The target is a bacterial antibiotic biosynthesis monooxygenase. The site combines a helical stretch with a neighbouring loop and strand, offering both hydrophobic and acidic side chains. The binder is a nanobody.

Target sequence: MTIRVVAHVIAKPDQIEALKALTLSILEPTRQESGCIQYELHQNLQDPTDFTFIEEWESEAALEAHLQTPHLQAAMAQLDGIVAAMPDIRSYQRLG

Starting nanobody: QLQLVESGGGLVQAGGSLRLSCTASGFLIMMGWFRQGPGKEREFVASITVSDGTTYYADSVKGRFTISRDNAKNTLYLQMNSLKSEDTAVYYCAASFIYAPYRERLYQYWGKGTRVTVSS

All structures and binding changes here come from computational modelling of predicted interfaces, not from measurement. Numbering is sequential along each chain and follows no antibody scheme. Each round alters the parent sequence, the best nanobody so far, so changed residues are always the binder's and the residues they touch are the target's.

## Round 1

What happens on changing phenylalanine 97 to tryptophan and arginine 105 to aspartate? Phe97 rests against target Leu67, Leu72 and Met76, and Arg105 against Glu64.

Prediction: The pair is expected to reduce affinity, and the parent sequence stays. No reliable pose emerges. The larger ring may fit poorly, or aspartate may repel Glu64.

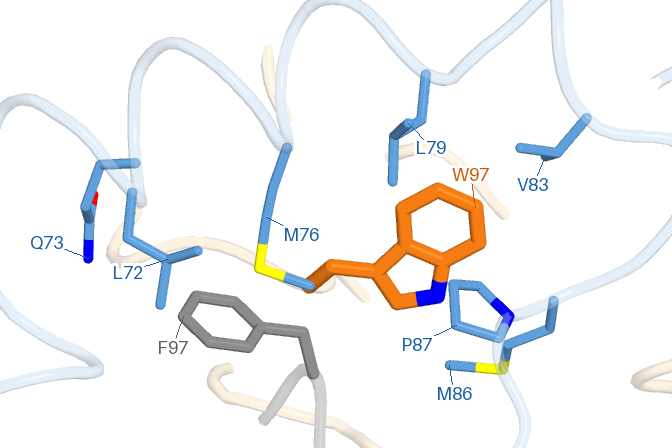
Phenylalanine 97 to tryptophan near target Leu72 and Met76, with the old side chain gray, the new orange and target residues blue. In every panel, a dashed line is a polar contact in that particular model; some don't hold up in repeat predictions, and the text doesn't count them.

## Round 2

How does the binder fare with phenylalanine 27 to arginine and leucine 28 to alanine? Phe27 contacts target Leu79, Val83, Met86 and Pro87, while Leu28 grazes Met86.

Prediction: The predicted effect is strongly positive, and this becomes the parent sequence. Arg27 keeps only Met86, which Ala28 still grazes. Binder Ile29 gains target Met76, binder Ile98 gains target Arg90, and binder Tyr109 hydrogen-bonds to target Gln73. Shedding hydrophobic bulk may let the loops settle better.

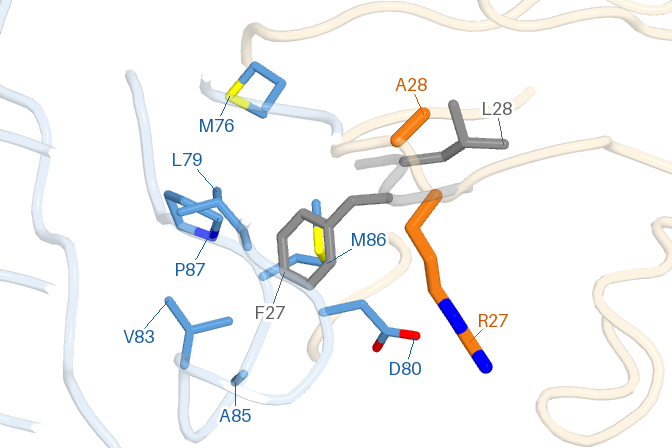
Phenylalanine 27 to arginine and leucine 28 to alanine, near target Leu79, Asp80 and Met86.

## Round 3

What follows from arginine 27 to phenylalanine and phenylalanine 97 to tryptophan? Arg27 touches target Met86, and Phe97 now lies against Gln73 and Met76.

Prediction: This is predicted to be very harmful and is dropped. Phe27 reaches Met76, Met86 and Pro87, but Trp97 keeps only Met76, which binder Ile29 loses. The two larger rings may crowd that methionine.

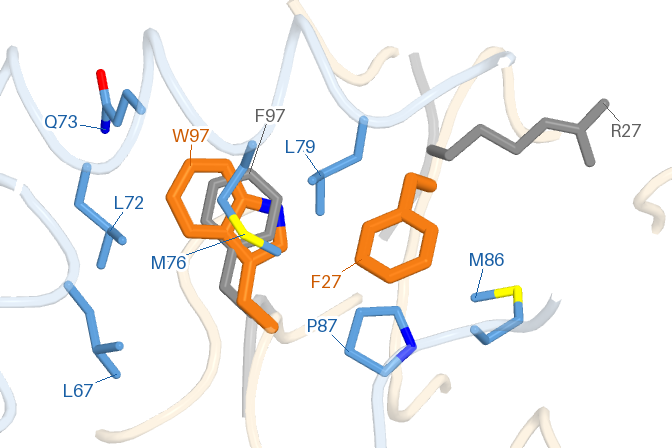
Arginine 27 to phenylalanine and phenylalanine 97 to tryptophan, near target Gln73, Met76 and Met86.

## Round 4

What is the effect of serine 51 to phenylalanine and leucine 106 to phenylalanine? Ser51 only brushes target Met86, as Leu106 does Glu64.

Prediction: These changes are expected to enhance affinity, and both enter the parent sequence. Phe51 lies against Asp88, Phe106 covers Glu60, Leu63 and Glu64, and binder Ile98 gains target Val5. The rings probably fill space that the smaller residues leave open.

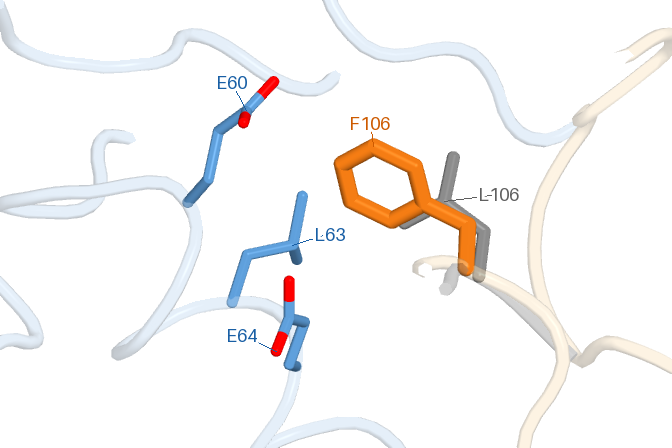
Leucine 106 to phenylalanine, beside target Glu60, Leu63 and Glu64.

## Round 5

What comes of arginine 105 to lysine and glutamine 108 to leucine? Arg105 forms salt bridges with target Glu60 and Glu64, and Gln108 contacts Leu67 and Gln68.

Prediction: The pair is predicted to be harmless, though without gain, so the parent sequence stays. Lys105 bridges to Glu64 alone, and Leu108 touches Glu64 and Gln68. Keeping a positive charge may be enough here.

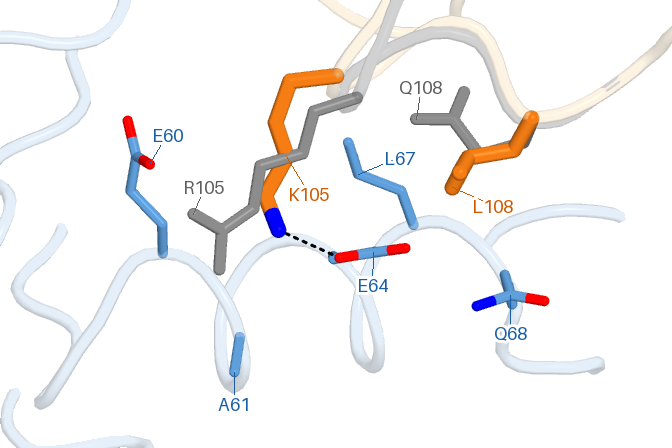
Arginine 105 to lysine and glutamine 108 to leucine, near target Glu60, Glu64 and Gln68.

## Round 6

What about tyrosine 99 to tryptophan and arginine 103 to threonine? Tyr99 shares a backbone hydrogen bond with target Ile89 and leans on Arg90, while Arg103 forms a salt bridge with Glu60.

Prediction: The predicted effect is negative, and neither is kept. Trp99 preserves both interactions, but Thr103 has no stable contact, so the lost salt bridge is the likelier cause.

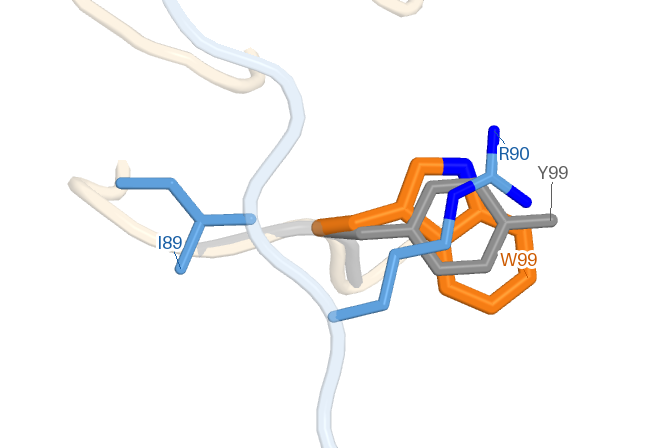
Tyrosine 99 to tryptophan, beside target Ile89 and Arg90.

## Round 7

How do phenylalanine 51 to alanine and arginine 105 to serine fare? Phe51 rests on target Asp88, and Arg105 pairs with Glu60 and Glu64.

Prediction: Together they are expected to reduce affinity sharply and are discarded. Ala51 merely skims Met86, and Ser105 Glu64. Binder Val50 loses target Met86, and binder Ile98 loses target Val5 and Leu63. Losing both the ring and the charge seems to loosen the wider interface.

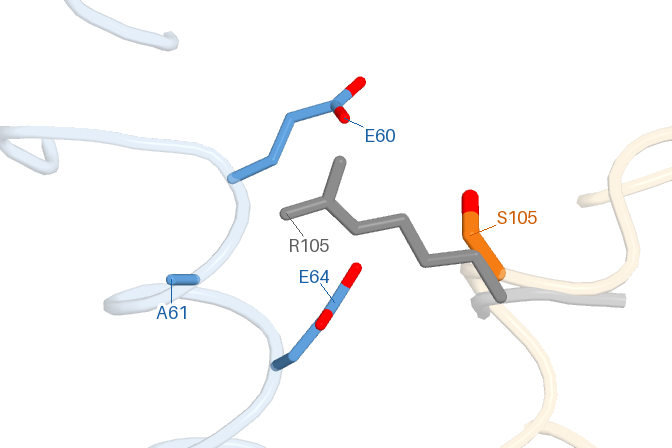
Arginine 105 to serine, near target Glu60 and Glu64.

## Round 8

What results from arginine 27 to proline and tyrosine 99 to phenylalanine? In this parent sequence, Arg27 bridges to target Asp80 and touches Met86. Tyr99 bonds to the Ile89 backbone and contacts Arg90.

Prediction: The changes are predicted to be tolerated, with no advantage, and are not adopted. Pro27 meets Ala77 and Met86, and binder Phe97 gains target Leu72, perhaps offsetting the lost bridge. Phe99 keeps both interactions, suggesting the hydroxyl is dispensable.

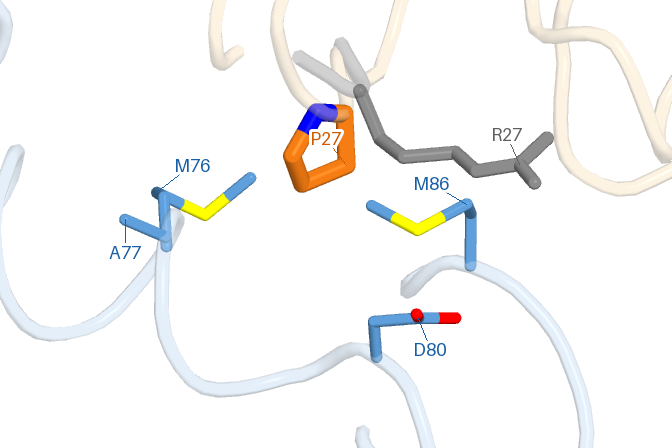
Arginine 27 to proline, near target Ala77, Asp80 and Met86.

## Round 9

What happens with arginine 105 to tyrosine and glutamine 108 to leucine? Arg105 bridges to target Glu60 and Glu64, and Gln108 lies against Leu67 and Gln68.

Prediction: This combination is predicted to be highly damaging, so the parent sequence stays. Tyr105 touches Glu60 and hydrogen-bonds to Glu64, while Leu108 contacts Glu64, Leu67 and Gln68. Binder Ile29, Phe97 and Ile98 all lose some packing. Round 5 differs only in having lysine at 105, which points to the missing charge or the ring's bulk.

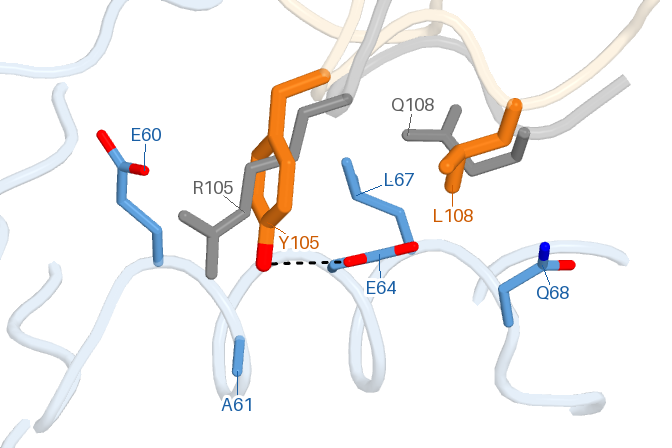
Arginine 105 to tyrosine and glutamine 108 to leucine, near target Glu60, Glu64 and Leu67.

## Round 10

What follows from isoleucine 98 to asparagine and arginine 105 to tyrosine? Ile98 nestles among target Val5, Leu63, Leu67, Ile89 and Arg90, and Arg105 pairs with Glu60 and Glu64.

Prediction: The predicted effect is strongly negative, and the variant is set aside. It cannot be placed reliably on the target. A polar amide in a hydrophobic pocket plausibly adds to the cost of tyrosine at 105.

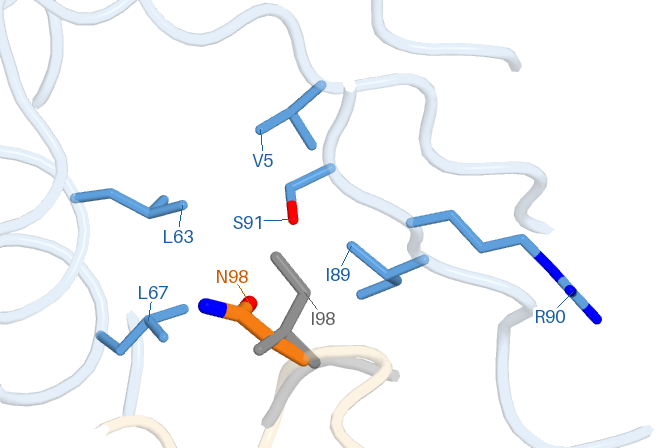
Isoleucine 98 to asparagine, laid onto the parent sequence's pose among target Val5, Leu63, Leu67 and Ile89.

## Round 11

How about phenylalanine 51 to serine and isoleucine 98 to leucine? Phe51 contacts target Asp88, and Ile98 fills the pocket that includes Val5 and Leu63.

Prediction: A large loss of affinity is expected, and neither change is kept. Ser51 finds no lasting partner, and binder Val50 loses target Met86. Leu98 retains Leu67, Ile89 and Arg90 but misses Val5 and Leu63, so side-chain branching may matter.

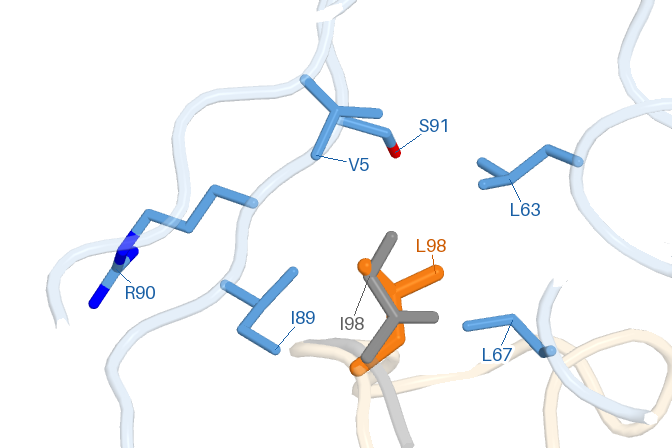
Isoleucine 98 to leucine, among target Val5, Leu63, Leu67 and Ile89.

## Round 12

What do valine 50 to methionine and phenylalanine 97 to glutamine do? Val50 sits against target Met86, and Phe97 against Gln73 and Met76.

Prediction: They are predicted to be very harmful together and are dropped. Met50 makes no steady contact, and Gln97 holds only Met76. Reduced hydrophobic packing at either position could be responsible.

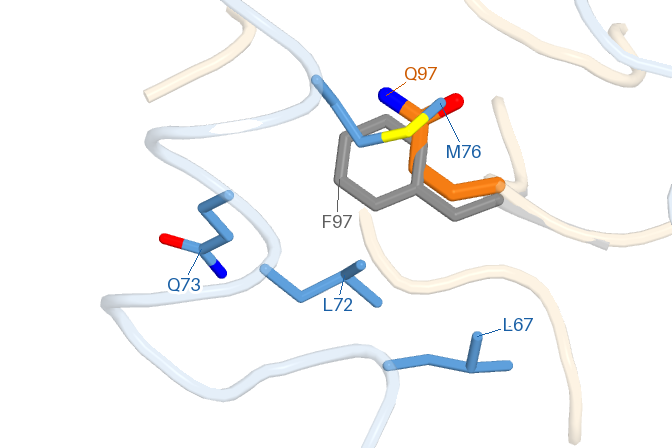
Phenylalanine 97 to glutamine, near target Gln73 and Met76.

## Round 13

What comes of arginine 27 to asparagine and glutamine 108 to alanine? Arg27 bridges to target Asp80 and touches Met86, while Gln108 contacts Leu67 and Gln68.

Prediction: The pair is predicted to be advantageous and joins the parent sequence. Asn27 hydrogen-bonds to Asp80 and the Met76 backbone while keeping Met86. Ala108 touches only Gln68. Binder Phe97 gains target Leu67 and Leu72, though binder Arg105 loses its packing against target Glu64. The shorter side chains may let the helical stretch sit closer.

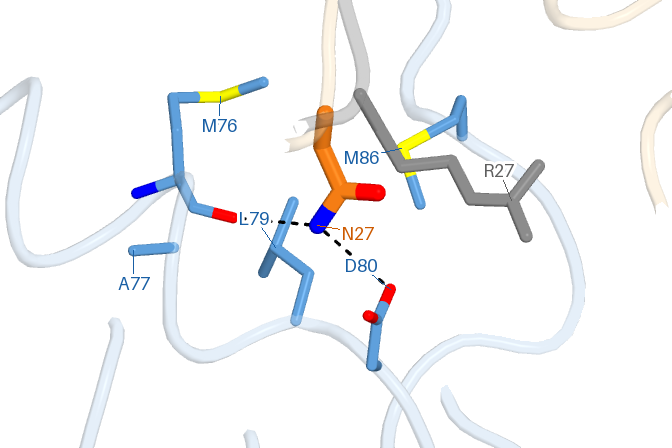
Arginine 27 to asparagine, near target Met76, Asp80 and Met86.

## Round 14

What is the effect of asparagine 27 to aspartate and isoleucine 98 to tryptophan? Asn27 bonds to target Met76 and Asp80, and Ile98 occupies the pocket around Leu63 and Ile89.

Prediction: These changes are expected to reduce affinity greatly, and the parent sequence stays. There is no dependable pose to inspect, but aspartate may repel Asp80 and tryptophan may overfill the pocket.

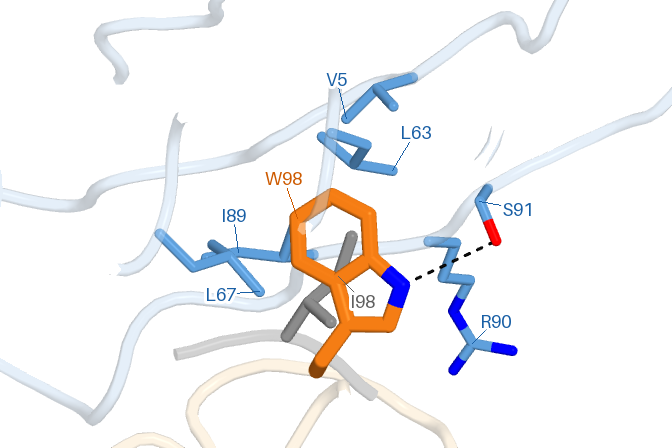
Isoleucine 98 to tryptophan, among target Val5, Leu63, Leu67 and Ile89.

## Round 15

How do asparagine 27 to glycine and arginine 103 to tyrosine fare? Asn27 hydrogen-bonds to target Met76 and Asp80, and Arg103 bridges to Glu60.

Prediction: The predicted effect is strongly negative, so both are discarded. Gly27 only grazes Met86, while Tyr103 touches and hydrogen-bonds to Glu60. Binder Gln1 gains target Gln73, but binder Phe97 and Phe106 lose target Leu67 and Glu64, respectively. The new contacts apparently cannot replace the asparagine's bonds and the salt bridge.

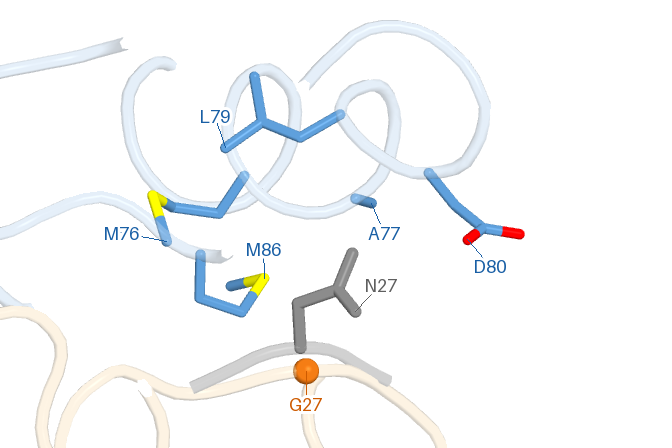
Asparagine 27 to glycine, near target Met76, Asp80 and Met86.

## Round 16

What results from phenylalanine 97 to tryptophan and isoleucine 98 to leucine? Phe97 contacts target Leu67, Leu72, Gln73 and Met76, and Ile98 reaches into the pocket by Val5 and Leu63.

Prediction: This is predicted to be severely damaging and is not kept. Trp97 holds only Met76, and Leu98 touches Leu67, Ile89 and Ser91. Binder Asn27 loses its hydrogen bonds, and binder Ile29 trades target Met76 for Met86. The core seems to need a particular shape as well as hydrophobicity.

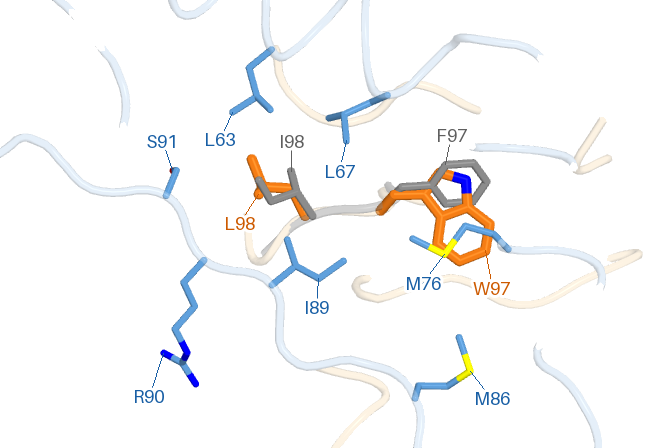
Phenylalanine 97 to tryptophan and isoleucine 98 to leucine, near target Leu67, Met76 and Ile89.

## Round 17

What happens with asparagine 27 to threonine and arginine 105 to tryptophan? Asn27 bonds to target Met76 and Asp80, and Arg105 bridges to Glu60 and Glu64.

Prediction: Affinity is expected to fall steeply, and the parent sequence stays. The pose is uncertain, so contacts cannot explain the result, though tryptophan lacks the charge for salt bridges.

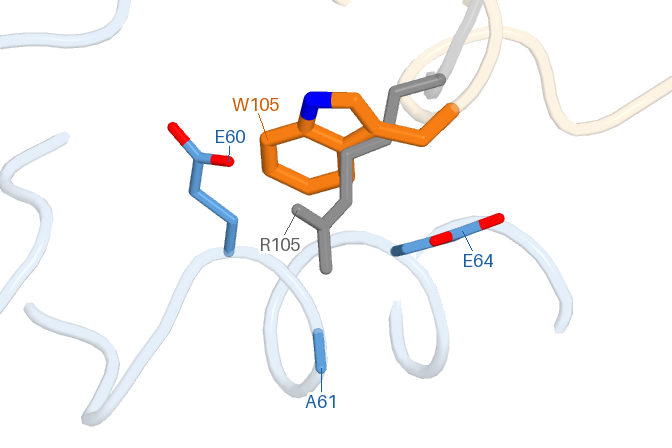
Arginine 105 to tryptophan, near target Glu60 and Glu64.

## What the target wants

The best design overall is that of round 13, whose predicted binding is far better than the start's and whose interface is confidently modelled. It carries Asn27, Ala28, Phe51, Phe106 and Ala108.

Final nanobody: QLQLVESGGGLVQAGGSLRLSCTASGNAIMMGWFRQGPGKEREFVASITVFDGTTYYADSVKGRFTISRDNAKNTLYLQMNSLKSEDTAVYYCAASFIYAPYRERFYAYWGKGTRVTVSS

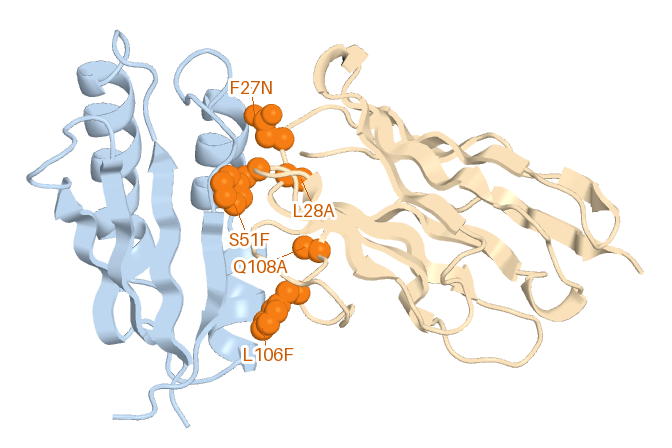
The final complex, with the target pale blue, the binder pale orange and side chains that differ from the start as orange spheres.

Because the changes come in pairs, preferences at single positions are mostly inferences. The predictions favor a closely fitted hydrophobic core, with binder Phe97 against target Leu67, Leu72 and Met76, and binder Ile98 among target Val5, Leu63, Leu67 and Ile89. Beside them, binder position 99 bonds to the target strand through its backbone, and either tyrosine or phenylalanine appears to serve.

Around the core, they favor phenylalanine at binder positions 51 and 106, with binder Ile29 and Val50 supplying further packing and Tyr109 bonding to target Gln73. Target Glu60 and Glu64 are best met by positive charges: arginine at binder position 103, and arginine or lysine at 105. At binder position 27, they favor asparagine bonding to target Met76 and Asp80, accompanied by small residues at binder positions 28 and 108.

The predictions disfavor variants that enlarge, reshape or make polar the binder's core at 97 and 98, remove the positive charge at 103 or 105, shrink Phe51, or put phenylalanine or glycine at 27.